Lys20 is the most distinctive residue of this site: a positively charged loop residue, followed directly in the chain by two greasy neighbors, Ile21 and Ile22. It belongs to a bacterial rhodanese-like domain-containing protein, the target here, and the binder was a nanobody. Rhodanese-like domains are best known for sulfur-transfer chemistry. Every structure and binding outcome below was estimated by computation, and none has been measured.

The rest of the site was mixed. Ile41 and Leu55 offered greasy surface, Gly39 and Pro57 offered little side chain to grip, Tyr32 and Gln54 could pack or hydrogen-bond, and Lys29 carried a second positive charge. Residues are numbered sequentially along each chain as shown, not by an antibody scheme.

Target sequence: MVVTSISRDEINSKLNKGEKIILVEALPKKYYDDMHLPGAINIPHDEVDRLAPQLLPDRSAEIIVYCASLPCPNSEIAAKRLMTLGYSNVKEYREGKQDWHEAGLPVVEQPR

Starting nanobody, the first template: EVQLVESGGGLVQAGGSLRLSCVASGIISSIYYMAWYRQPPGNERDWVATIVDDATGYADSVKGRFTVSRDNAKNTLYLQMNSLEPEDTATYYCWDIPGYIWGQGTLVTVSS

Backbone model:
């Protein structure tokens, strides 16, 4: 099972055009709270089976899964699990939120 | 920042109906992404319903009886609950999923 990749610039282009995409951070909640892409929801990679039916009611929606950076395995694991559950339009942003942040794009951070 | 206030809870007889409201203050993201959860006395929070723009999903236990909807002009999320059963007794919470923000809850008691 091969997960389609999507680049930072393509995601940013989709957002600027107003395309309906769902950004999913596959890291544990504490990392999501620390920093995440604007509008992203949190589905940790080991909770996909439980949370996807609750949070992702449209199985045809364009879903982009990311985690911290290229070495982080969580986004691929979560993306493959979503595909197994019947989500037909799943992509992985492999460079993750570190790449997004280093490019100067806006992030959401919760105050301590 | 989004703040959420639930209302509309109360005591209702089995077979009755009740409409819960969740009023949001602050800026709502470009994609509407909200859920209802409930916490029965002495138990964990259970998923009830999710709405993402036009897509909806329901827990099996409430499907066909509960309807989630929204009124964008009033920044209000609704939960219409019909054919209520004693097992529906719980504190009901609305949740802004991308913001990870919960309301304070509204108590629903269904008497037999």
């Amino acid at each position: 099972m091969v997960v389609t990749s999507i680049s930072r610039d393509e995601i940013n282009s989709k957002l600027n055009k107003g395309e309906k995409i769902i950004l999913v951070e596959a890291l544990p909640k504490k990392y999501y709270d620390d920093m995440h892409l604007p509008g992203a929801i949190n589905i940790p990679h080991d909770e996909v089976d439980r949370l996807a039916p609750q949070l992702l009611p449209d199985r045809s929606a364009e879903i982009i899964v990311y985690c911290a950076s290229l070495p982080c395995p969580n986004s691929e694991i979560a993306a493959k699990r979503l595909m197994t559950l019947g989500y037909s339009n799943v992509k992985e942003y492999r460079e993750g939120k570190q790449d997004w942040h280093e490019a100067g794009l806006p992030v959401v951070e919760q105050p301590r | 920042e989004v703040q959420l206030v639930e209302s509309g809870g109360g005591l209702v007889q089995a077979g009755g109906s009740l409409r819960l409201s969740c009023v949001a203050s602050g800026i709502i993201s470009s994609i509407y992404y909200m859920a209802w959860y409930r916490q029965p006395p002495g138990n964990e929070r259970d998923w009830v319903a999710t709405i993402v723009d036009d897509a909806t999903g329901y827990a099996d236990s409430v499907k066909g009886r509960f309807t989630v909807s929204r009124d964008n002009a009033k920044n209000t999320l609704y939960l219409q609950m019909n054919s209520l059963e004693p097992e529906d007794t719980a504190t009901y919470y609305c949740w802004d999923i991308p913001g990870y923000i919960w309301g304070q809850g509204t108590l629903v008691t269904v008497s037999s």

In the starting model, the binder's CDR1 residue Tyr33 packed on target Ile22 and Ile41, and its side chain hydrogen-bonded to the backbone of Leu55. In CDR2, Val52 packed on Pro57 and Asp53 formed a salt bridge with Lys20. In CDR3, Ile97 and Pro98 covered Ile41, while Tyr100 lay against Lys29. Framework residues Tyr37 and Trp47 both engaged Gln54. Each trial below was compared with the template, meaning the best design up to that point.

Trial 1 made the edit Gly99Pro in CDR3, and predicted affinity fell far below the template's, which stayed unchanged. Gly99 had made only slight contact with target Gln110. The model gave no dependable placement for the variant, so its new contacts cannot be read. One possible reason is that proline's stiff ring disturbed the loop.

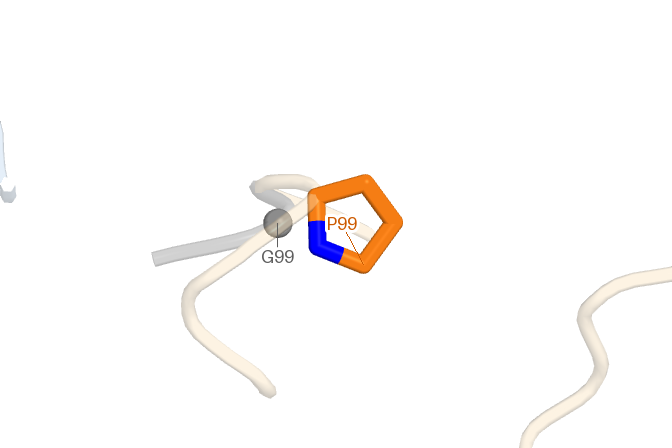
Gly99Pro laid onto the earlier design's pose, with the old side chain in gray and the new one in orange; target residues would be blue, but none lies close enough to be drawn. In every panel, a dashed line is a polar contact in that particular model; the description keeps to bonds found in a majority of the models.

Trial 2 tested Val52Thr in CDR2, which scored far below the template, so valine was kept. Val52 had packed on target Pro57. Threonine is similar in size but carries a polar hydroxyl, which probably suited that greasy contact less well. The variant's own position on the target could not be modelled reliably.

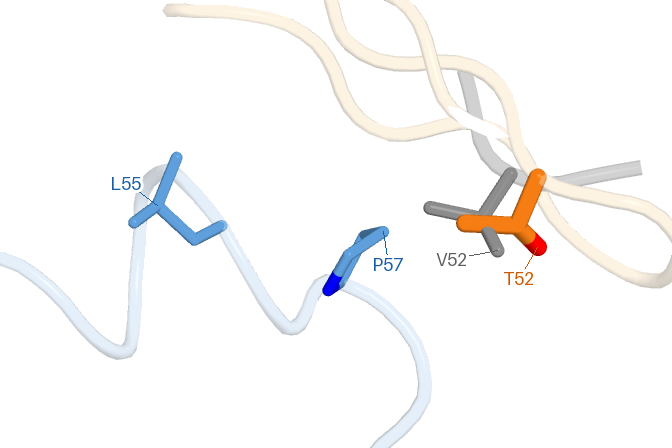
Val52Thr in CDR2, shown with target Leu55 and Pro57.

Trial 3 changed the end of CDR3 with Tyr100Phe. The edit was predicted to destabilize the complex strongly, and the template stood. Tyr100 had packed on target Lys29. Phenylalanine keeps the aromatic ring and loses only the hydroxyl, which suggests that a polar group was useful beside this lysine. With no trustworthy pose for the variant, that remains an inference.

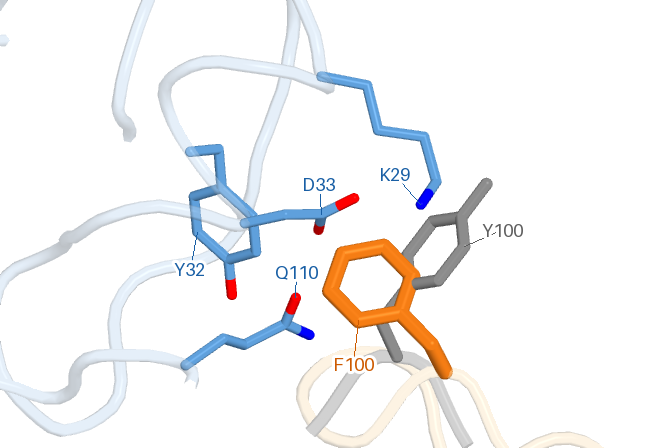
Tyr100Phe in CDR3, shown with target Lys29, Tyr32, Asp33 and Gln110.

Trial 4 was Asp54Gly in CDR2. It was computed to be highly unfavorable, and Asp54 remained in the template. The aspartate had only grazed target Lys20, but its negative charge probably helped near that positive side chain, and glycine has no charge to offer. The prediction did not settle on a clear arrangement for the glycine variant.

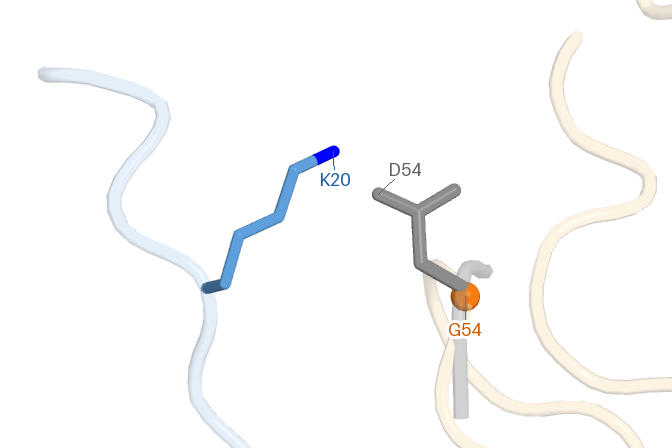
Asp54Gly in CDR2, shown with target Lys20.

Trial 5 made the edit Ile97Tyr in CDR3, and predicted affinity dropped by a large margin; the template did not change. Ile97 had packed on target Ile41 and Leu55, a greasy side chain against two others. Tyrosine is bulkier and partly polar, so it was probably a poorer match for that patch. No replacement contacts could be assigned with confidence.

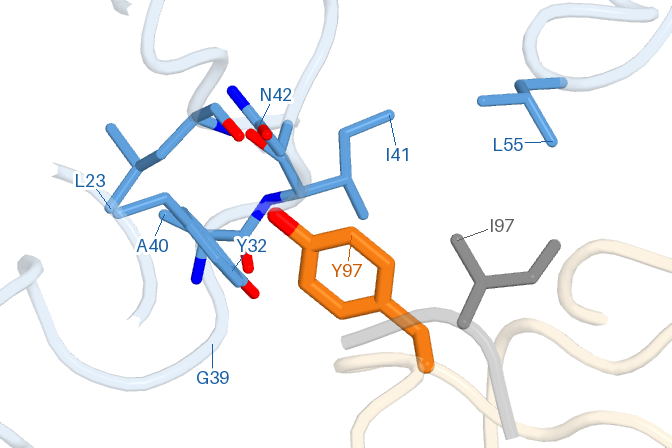
Ile97Tyr laid onto the earlier design's pose, shown with target Leu23, Tyr32, Gly39, Ala40, Ile41, Asn42 and Leu55.

Trial 6 returned to position 100 with Tyr100Leu, which scored far below the template and was not carried forward. The original tyrosine had packed on target Lys29. Leucine has neither the ring nor the hydroxyl, and a purely greasy side chain was probably a weak partner for a charged one. Here too the model was unsure where the variant would sit.

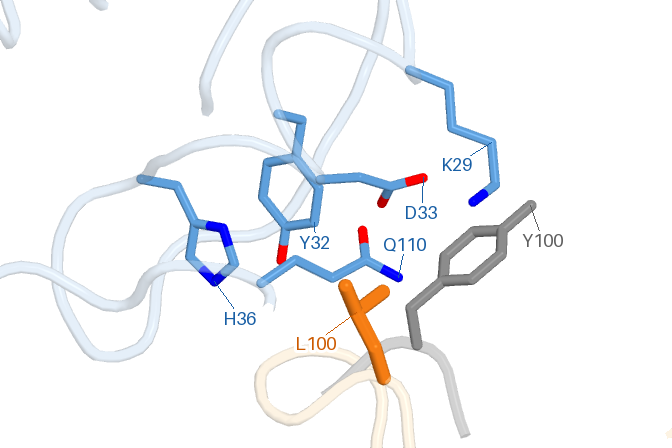
Tyr100Leu in CDR3, shown with target Lys29, Tyr32, Asp33, His36 and Gln110.

Trial 7 placed valine at position 99 with Gly99Val. This was predicted to destabilize the complex severely, leaving the template as it was. Gly99 had only a faint contact with target Gln110, so valine added greasy surface where no greasy partner was evident. That may explain the result, although the variant had no reliable pose to confirm it.

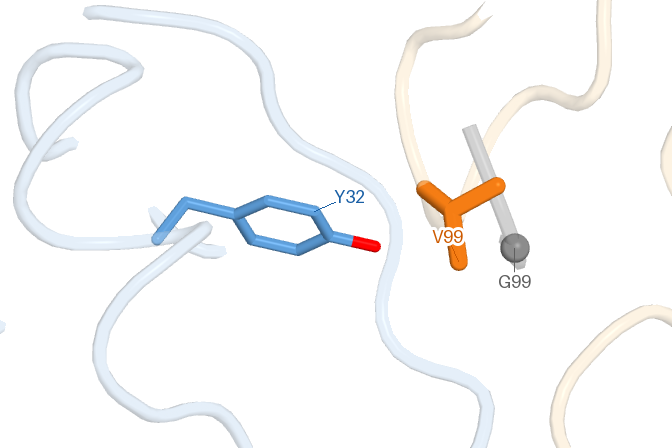
Gly99Val in CDR3, shown with target Tyr32.

Trial 8 was Pro98Ala in CDR3. It was computed to be unfavorable, by a plain rather than a large margin, and proline stayed. The backbone of Pro98 had hydrogen-bonded to target Tyr32, while its side chain packed on Gly39 and Ile41. Alanine is smaller and probably covered those two residues less well. How the variant would sit was left uncertain.

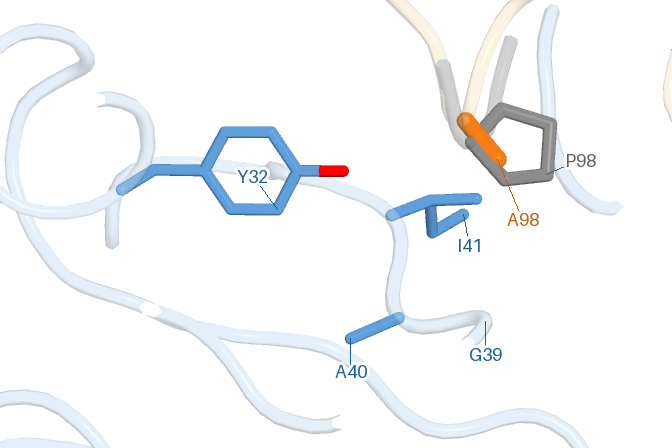
Pro98Ala in CDR3 of the starting design, shown with target Tyr32, Gly39, Ala40 and Ile41.

Trial 9 tried Gly57Asn at the end of CDR2, and predicted affinity fell far below the template's, which was retained. The binder's Gly57 had made a light contact with the target's Pro57. Asparagine added both bulk and polarity beside that proline, and either could have been unwelcome. Without a dependable pose, the two cannot be separated.

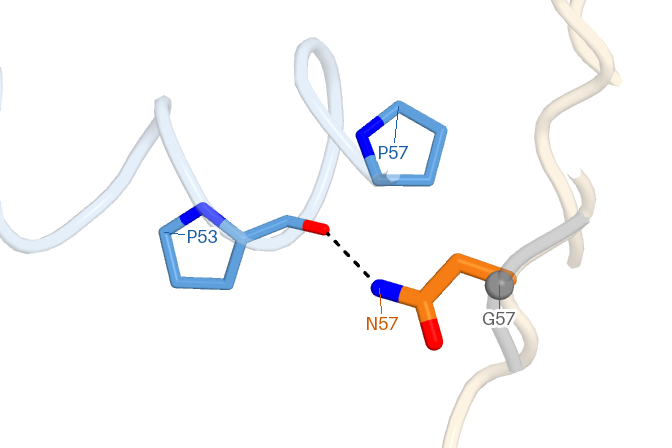
Gly57Asn in CDR2, shown with target Pro53 and Pro57.

Trial 10 made the edit Gly99Ile, which scored far below the template and was dropped. As before, the glycine it replaced had barely met target Gln110. Isoleucine, like valine, brought greasy surface without an evident greasy partner, a plausible reason for the fall. The model again offered no firm placement.

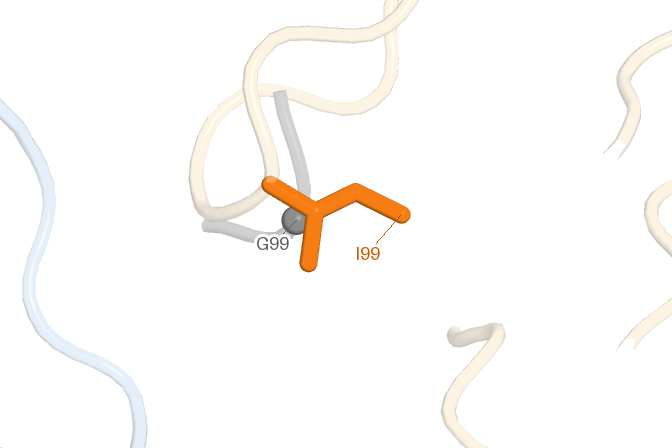
Gly99Ile in CDR3, with no target residue close enough to be drawn.

Trial 11 tested Tyr100Gln in CDR3. Predicted affinity rose plainly, and glutamine became part of the new template. Tyr100 had packed on target Lys29; Gln100 instead hydrogen-bonded to Lys29 and packed on target Tyr32. A polar side chain able to hydrogen-bond probably suited the lysine. This also fits the poor predictions for the nonpolar phenylalanine and leucine at this position.

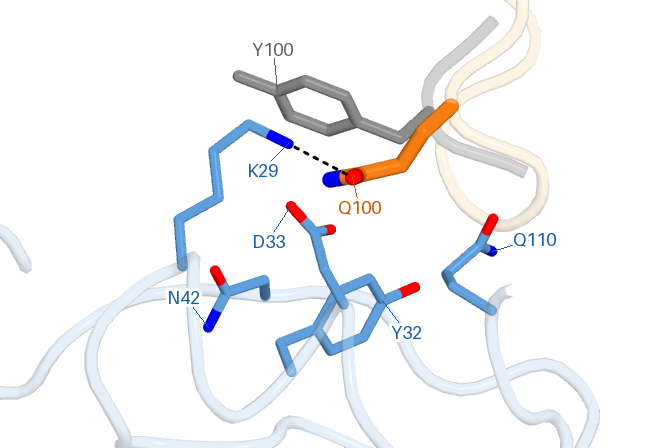
Tyr100Gln in CDR3, shown with target Lys29, Tyr32, Asp33, Asn42 and Gln110.

Trial 12 repeated Pro98Ala, now alongside Gln100. It was predicted to destabilize the complex by a large margin, and the template kept its proline. Pro98 still had its backbone hydrogen bond to target Tyr32 and its packing on Gly39 and Ile41. The smaller alanine probably gave up some of that packing, as suggested earlier, but the contacts do not show why the penalty was larger in this template.

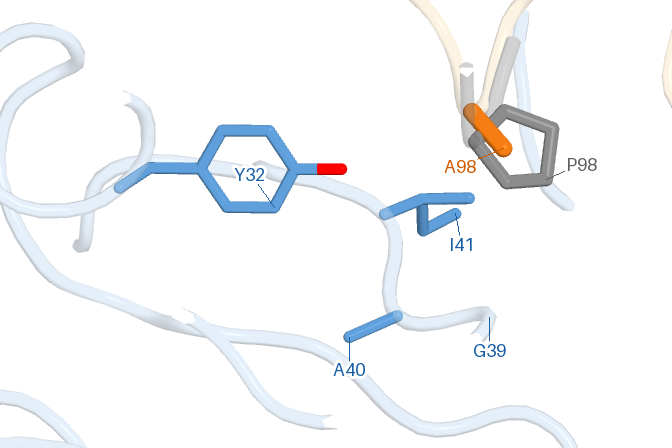
Pro98Ala in the template carrying Gln100, shown with target Tyr32, Gly39, Ala40 and Ile41.

Trial 13 was Tyr32Leu in CDR1 of the binder, and it was computed to be unfavorable by a plain margin. Tyr32 was kept. Neither the binder's tyrosine nor the leucine held a lasting contact with the target, and the one change elsewhere was a gain: the binder's Ala55 now packed on target Pro57. The contacts therefore do not explain the loss.

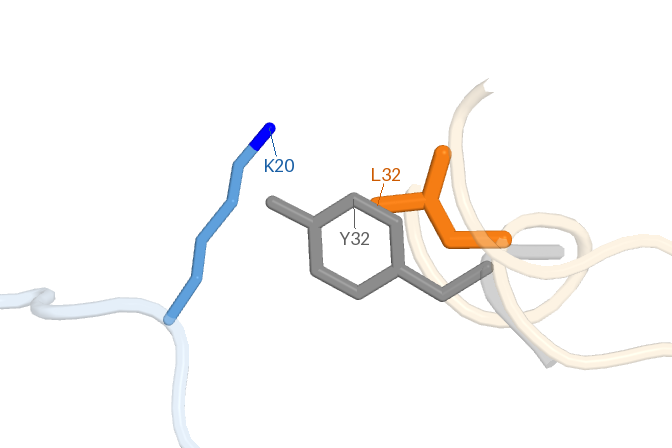
Tyr32Leu in CDR1 of the binder, shown with target Lys20.

Trial 14 put arginine at position 99 with Gly99Arg. It scored plainly above the template and was carried forward, joining Gln100. Neither Gly99 nor Arg99 made a steady contact with the target, so the interface offers no direct explanation. Arginine is charged, unlike the proline, valine and isoleucine tried here before, but those edits were made while Tyr100 was still present, so the comparison is not a clean one.

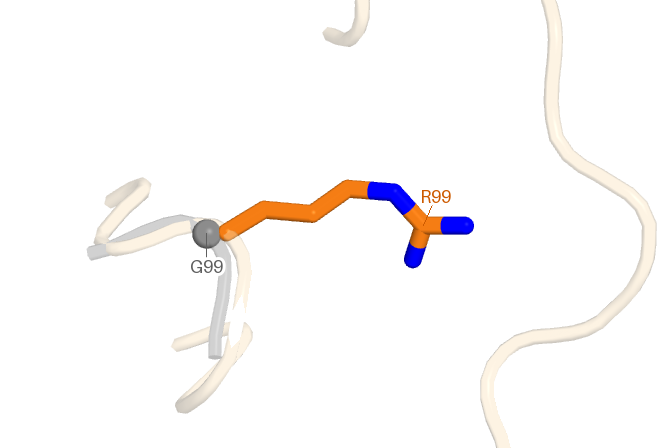
Gly99Arg in CDR3, with no target residue close enough to be drawn.

Trial 15 made the edit Asp53Trp in CDR2. It was predicted to stabilize the complex by a large margin, and Trp53 entered the template. Asp53 had packed on target Lys20 and formed a salt bridge with it. Trp53 gave up that charge pairing but packed on Lys20, Ile21 and Ile22 together. The broad aromatic surface probably more than repaid the lost salt bridge by covering the two isoleucines.

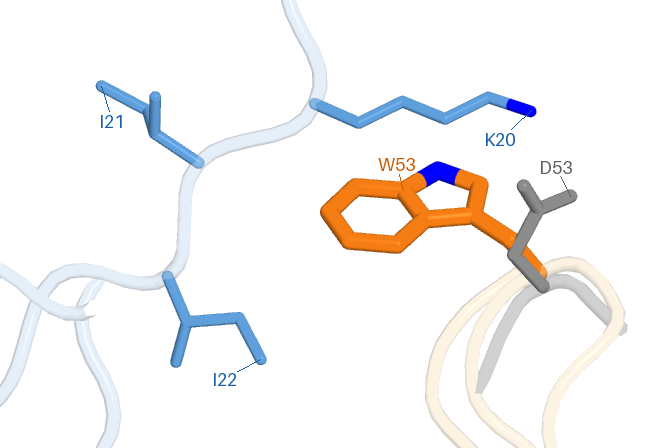
Asp53Trp in CDR2, shown with target Lys20, Ile21 and Ile22.

Trial 16 tested Pro98Trp in CDR3, and predicted affinity fell far below the template's, so proline stayed. Trp98 kept the backbone hydrogen bond to target Tyr32 and the packing on Gly39, but lost Ile41. Elsewhere, the side chain of Tyr33 exchanged its hydrogen bond to the backbone of Leu55 for one to the backbone of Ile21, Trp47 lost its hydrogen bond to the backbone of Gln54, and Trp53 no longer packed on Ile21. Thr50 gained packing on Gln54, and Asp54 gained a salt bridge with Lys20. Tryptophan was probably too large for proline's place, and the gains did not make up for the losses.

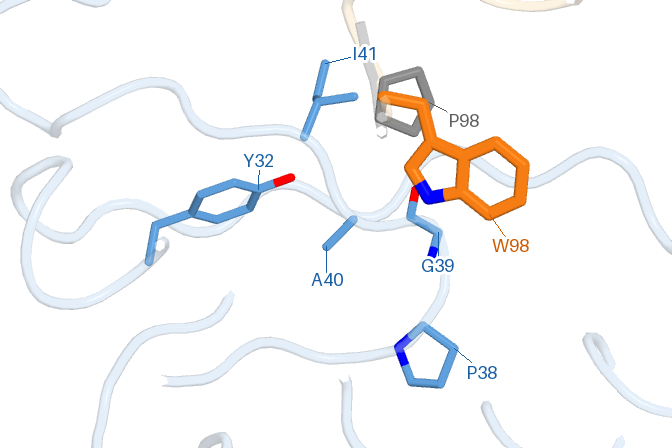
Pro98Trp in CDR3, shown with target Tyr32, Pro38, Gly39, Ala40 and Ile41.

Trial 17 was Tyr33Pro in CDR1, computed to be highly unfavorable; the template kept its tyrosine. Tyr33 had packed on target Ile22 and Ile41 and hydrogen-bonded through its side chain to the backbone of Leu55. Pro33 retained only the packing on Ile41. Val52 picked up Ile22, Trp53 traded its packing on Ile21 for a hydrogen bond to that residue's backbone, and Asp54 formed a salt bridge with Lys20, while Thr50 lost its packing on Pro57. The likeliest reason is that proline has neither an aromatic ring nor a hydroxyl to replace what tyrosine did.

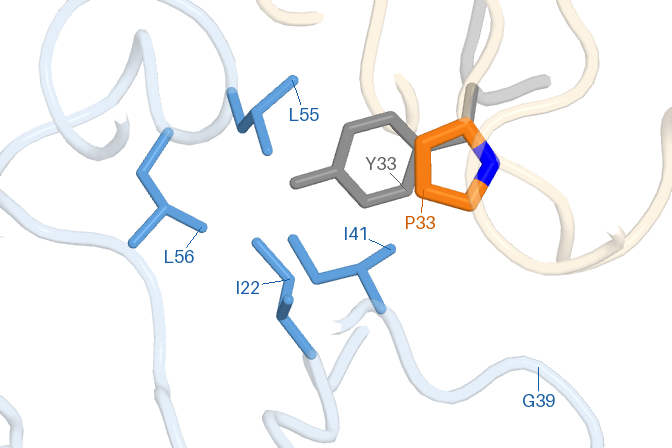
Tyr33Pro in CDR1, shown with target Ile22, Gly39, Ile41, Leu55 and Leu56.

Trial 18 made the edit Thr56Arg in CDR2. Predicted affinity held about level, and the template remained unchanged. Thr56 had touched target Pro57 only lightly, and Arg56 did the same. Arginine's extra length and charge apparently found no useful new partner, which fits the flat result.

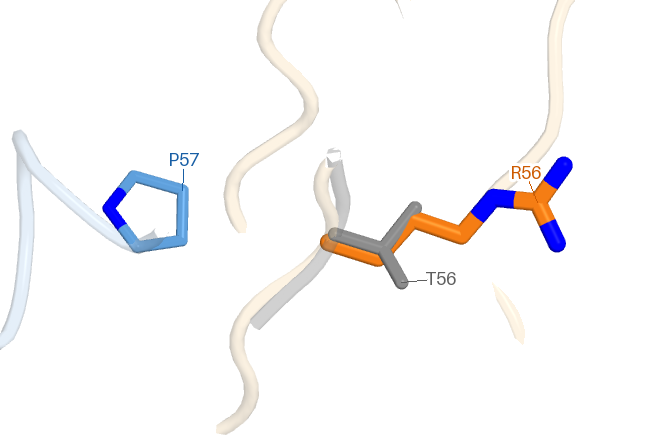
Thr56Arg in CDR2, shown with target Pro57.

Trial 19 tried Ala55Phe, also in CDR2, and it scored neither clearly above nor clearly below the template, so alanine was kept. Ala55 had packed on target Asp58, and so did Phe55. The added aromatic surface gained no further partner, and an acidic residue probably had little to offer it.

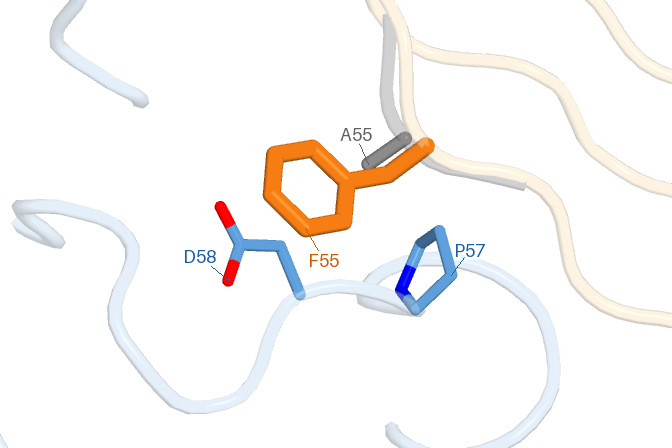
Ala55Phe in CDR2, shown with target Pro57 and Asp58.

The best design overall was therefore the template left by trial 15, carrying Tyr100Gln, Gly99Arg and Asp53Trp. Its predicted affinity was far above that of the starting nanobody.

Final nanobody: EVQLVESGGGLVQAGGSLRLSCVASGIISSIYYMAWYRQPPGNERDWVATIVWDATGYADSVKGRFTVSRDNAKNTLYLQMNSLEPEDTATYYCWDIPRQIWGQGTLVTVSS

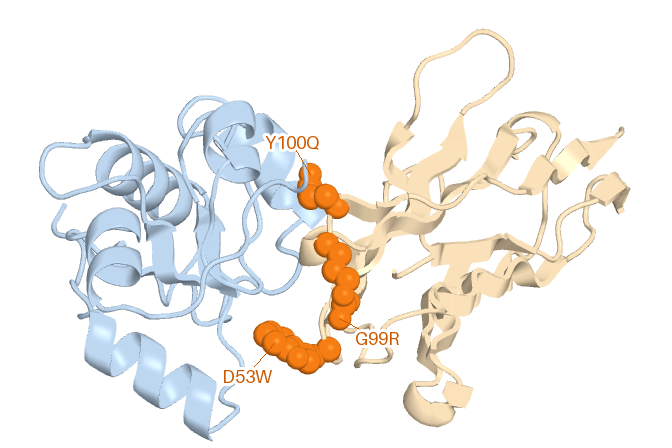
The whole final complex, with the target in pale blue, the binder in pale orange, and the side chains changed from the start, Trp53, Arg99 and Gln100, as orange spheres.

Taken together, the predictions favor a binder that covers this target's greasy patches closely and keeps polar groups near its lysines. The largest computed gain came at position 53, where a broad aromatic side chain spanned Lys20, Ile21 and Ile22; tryptophan was the only replacement tried there. Next to it, Asp54 seemed worth keeping, although its salt bridge with Lys20 in trials 16 and 17 did not rescue either variant. Tyr33 combined greasy packing on Ile22 and Ile41 with a hydrogen bond to the backbone of Leu55, and proline could not stand in for it.

In CDR3, the predictions favor a greasy, medium-sized Ile97 against Ile41 and Leu55, and proline at 98, where alanine was probably too small and tryptophan too large. Position 100 favored polar glutamine over tyrosine, phenylalanine or leucine. Its hydrogen bond to Lys29 was not among the final model's contacts, though, so its packing on Tyr32 may matter as well. Arginine was favorable at 99, for reasons the contacts do not reveal and with Gln100 already in place; proline, valine and isoleucine were unfavorable there beside Tyr100.

Val52 and Gly57 were best left alone near the target's Pro57, and Tyr32 of the binder also appeared worth keeping, without a clear reason. Positions 55 and 56 tolerated the single edit each received but gained nothing from it. What the predictions advise against is a greasy side chain beside Lys29, a polar one in place of Val52, and added bulk where a small residue already fits closely.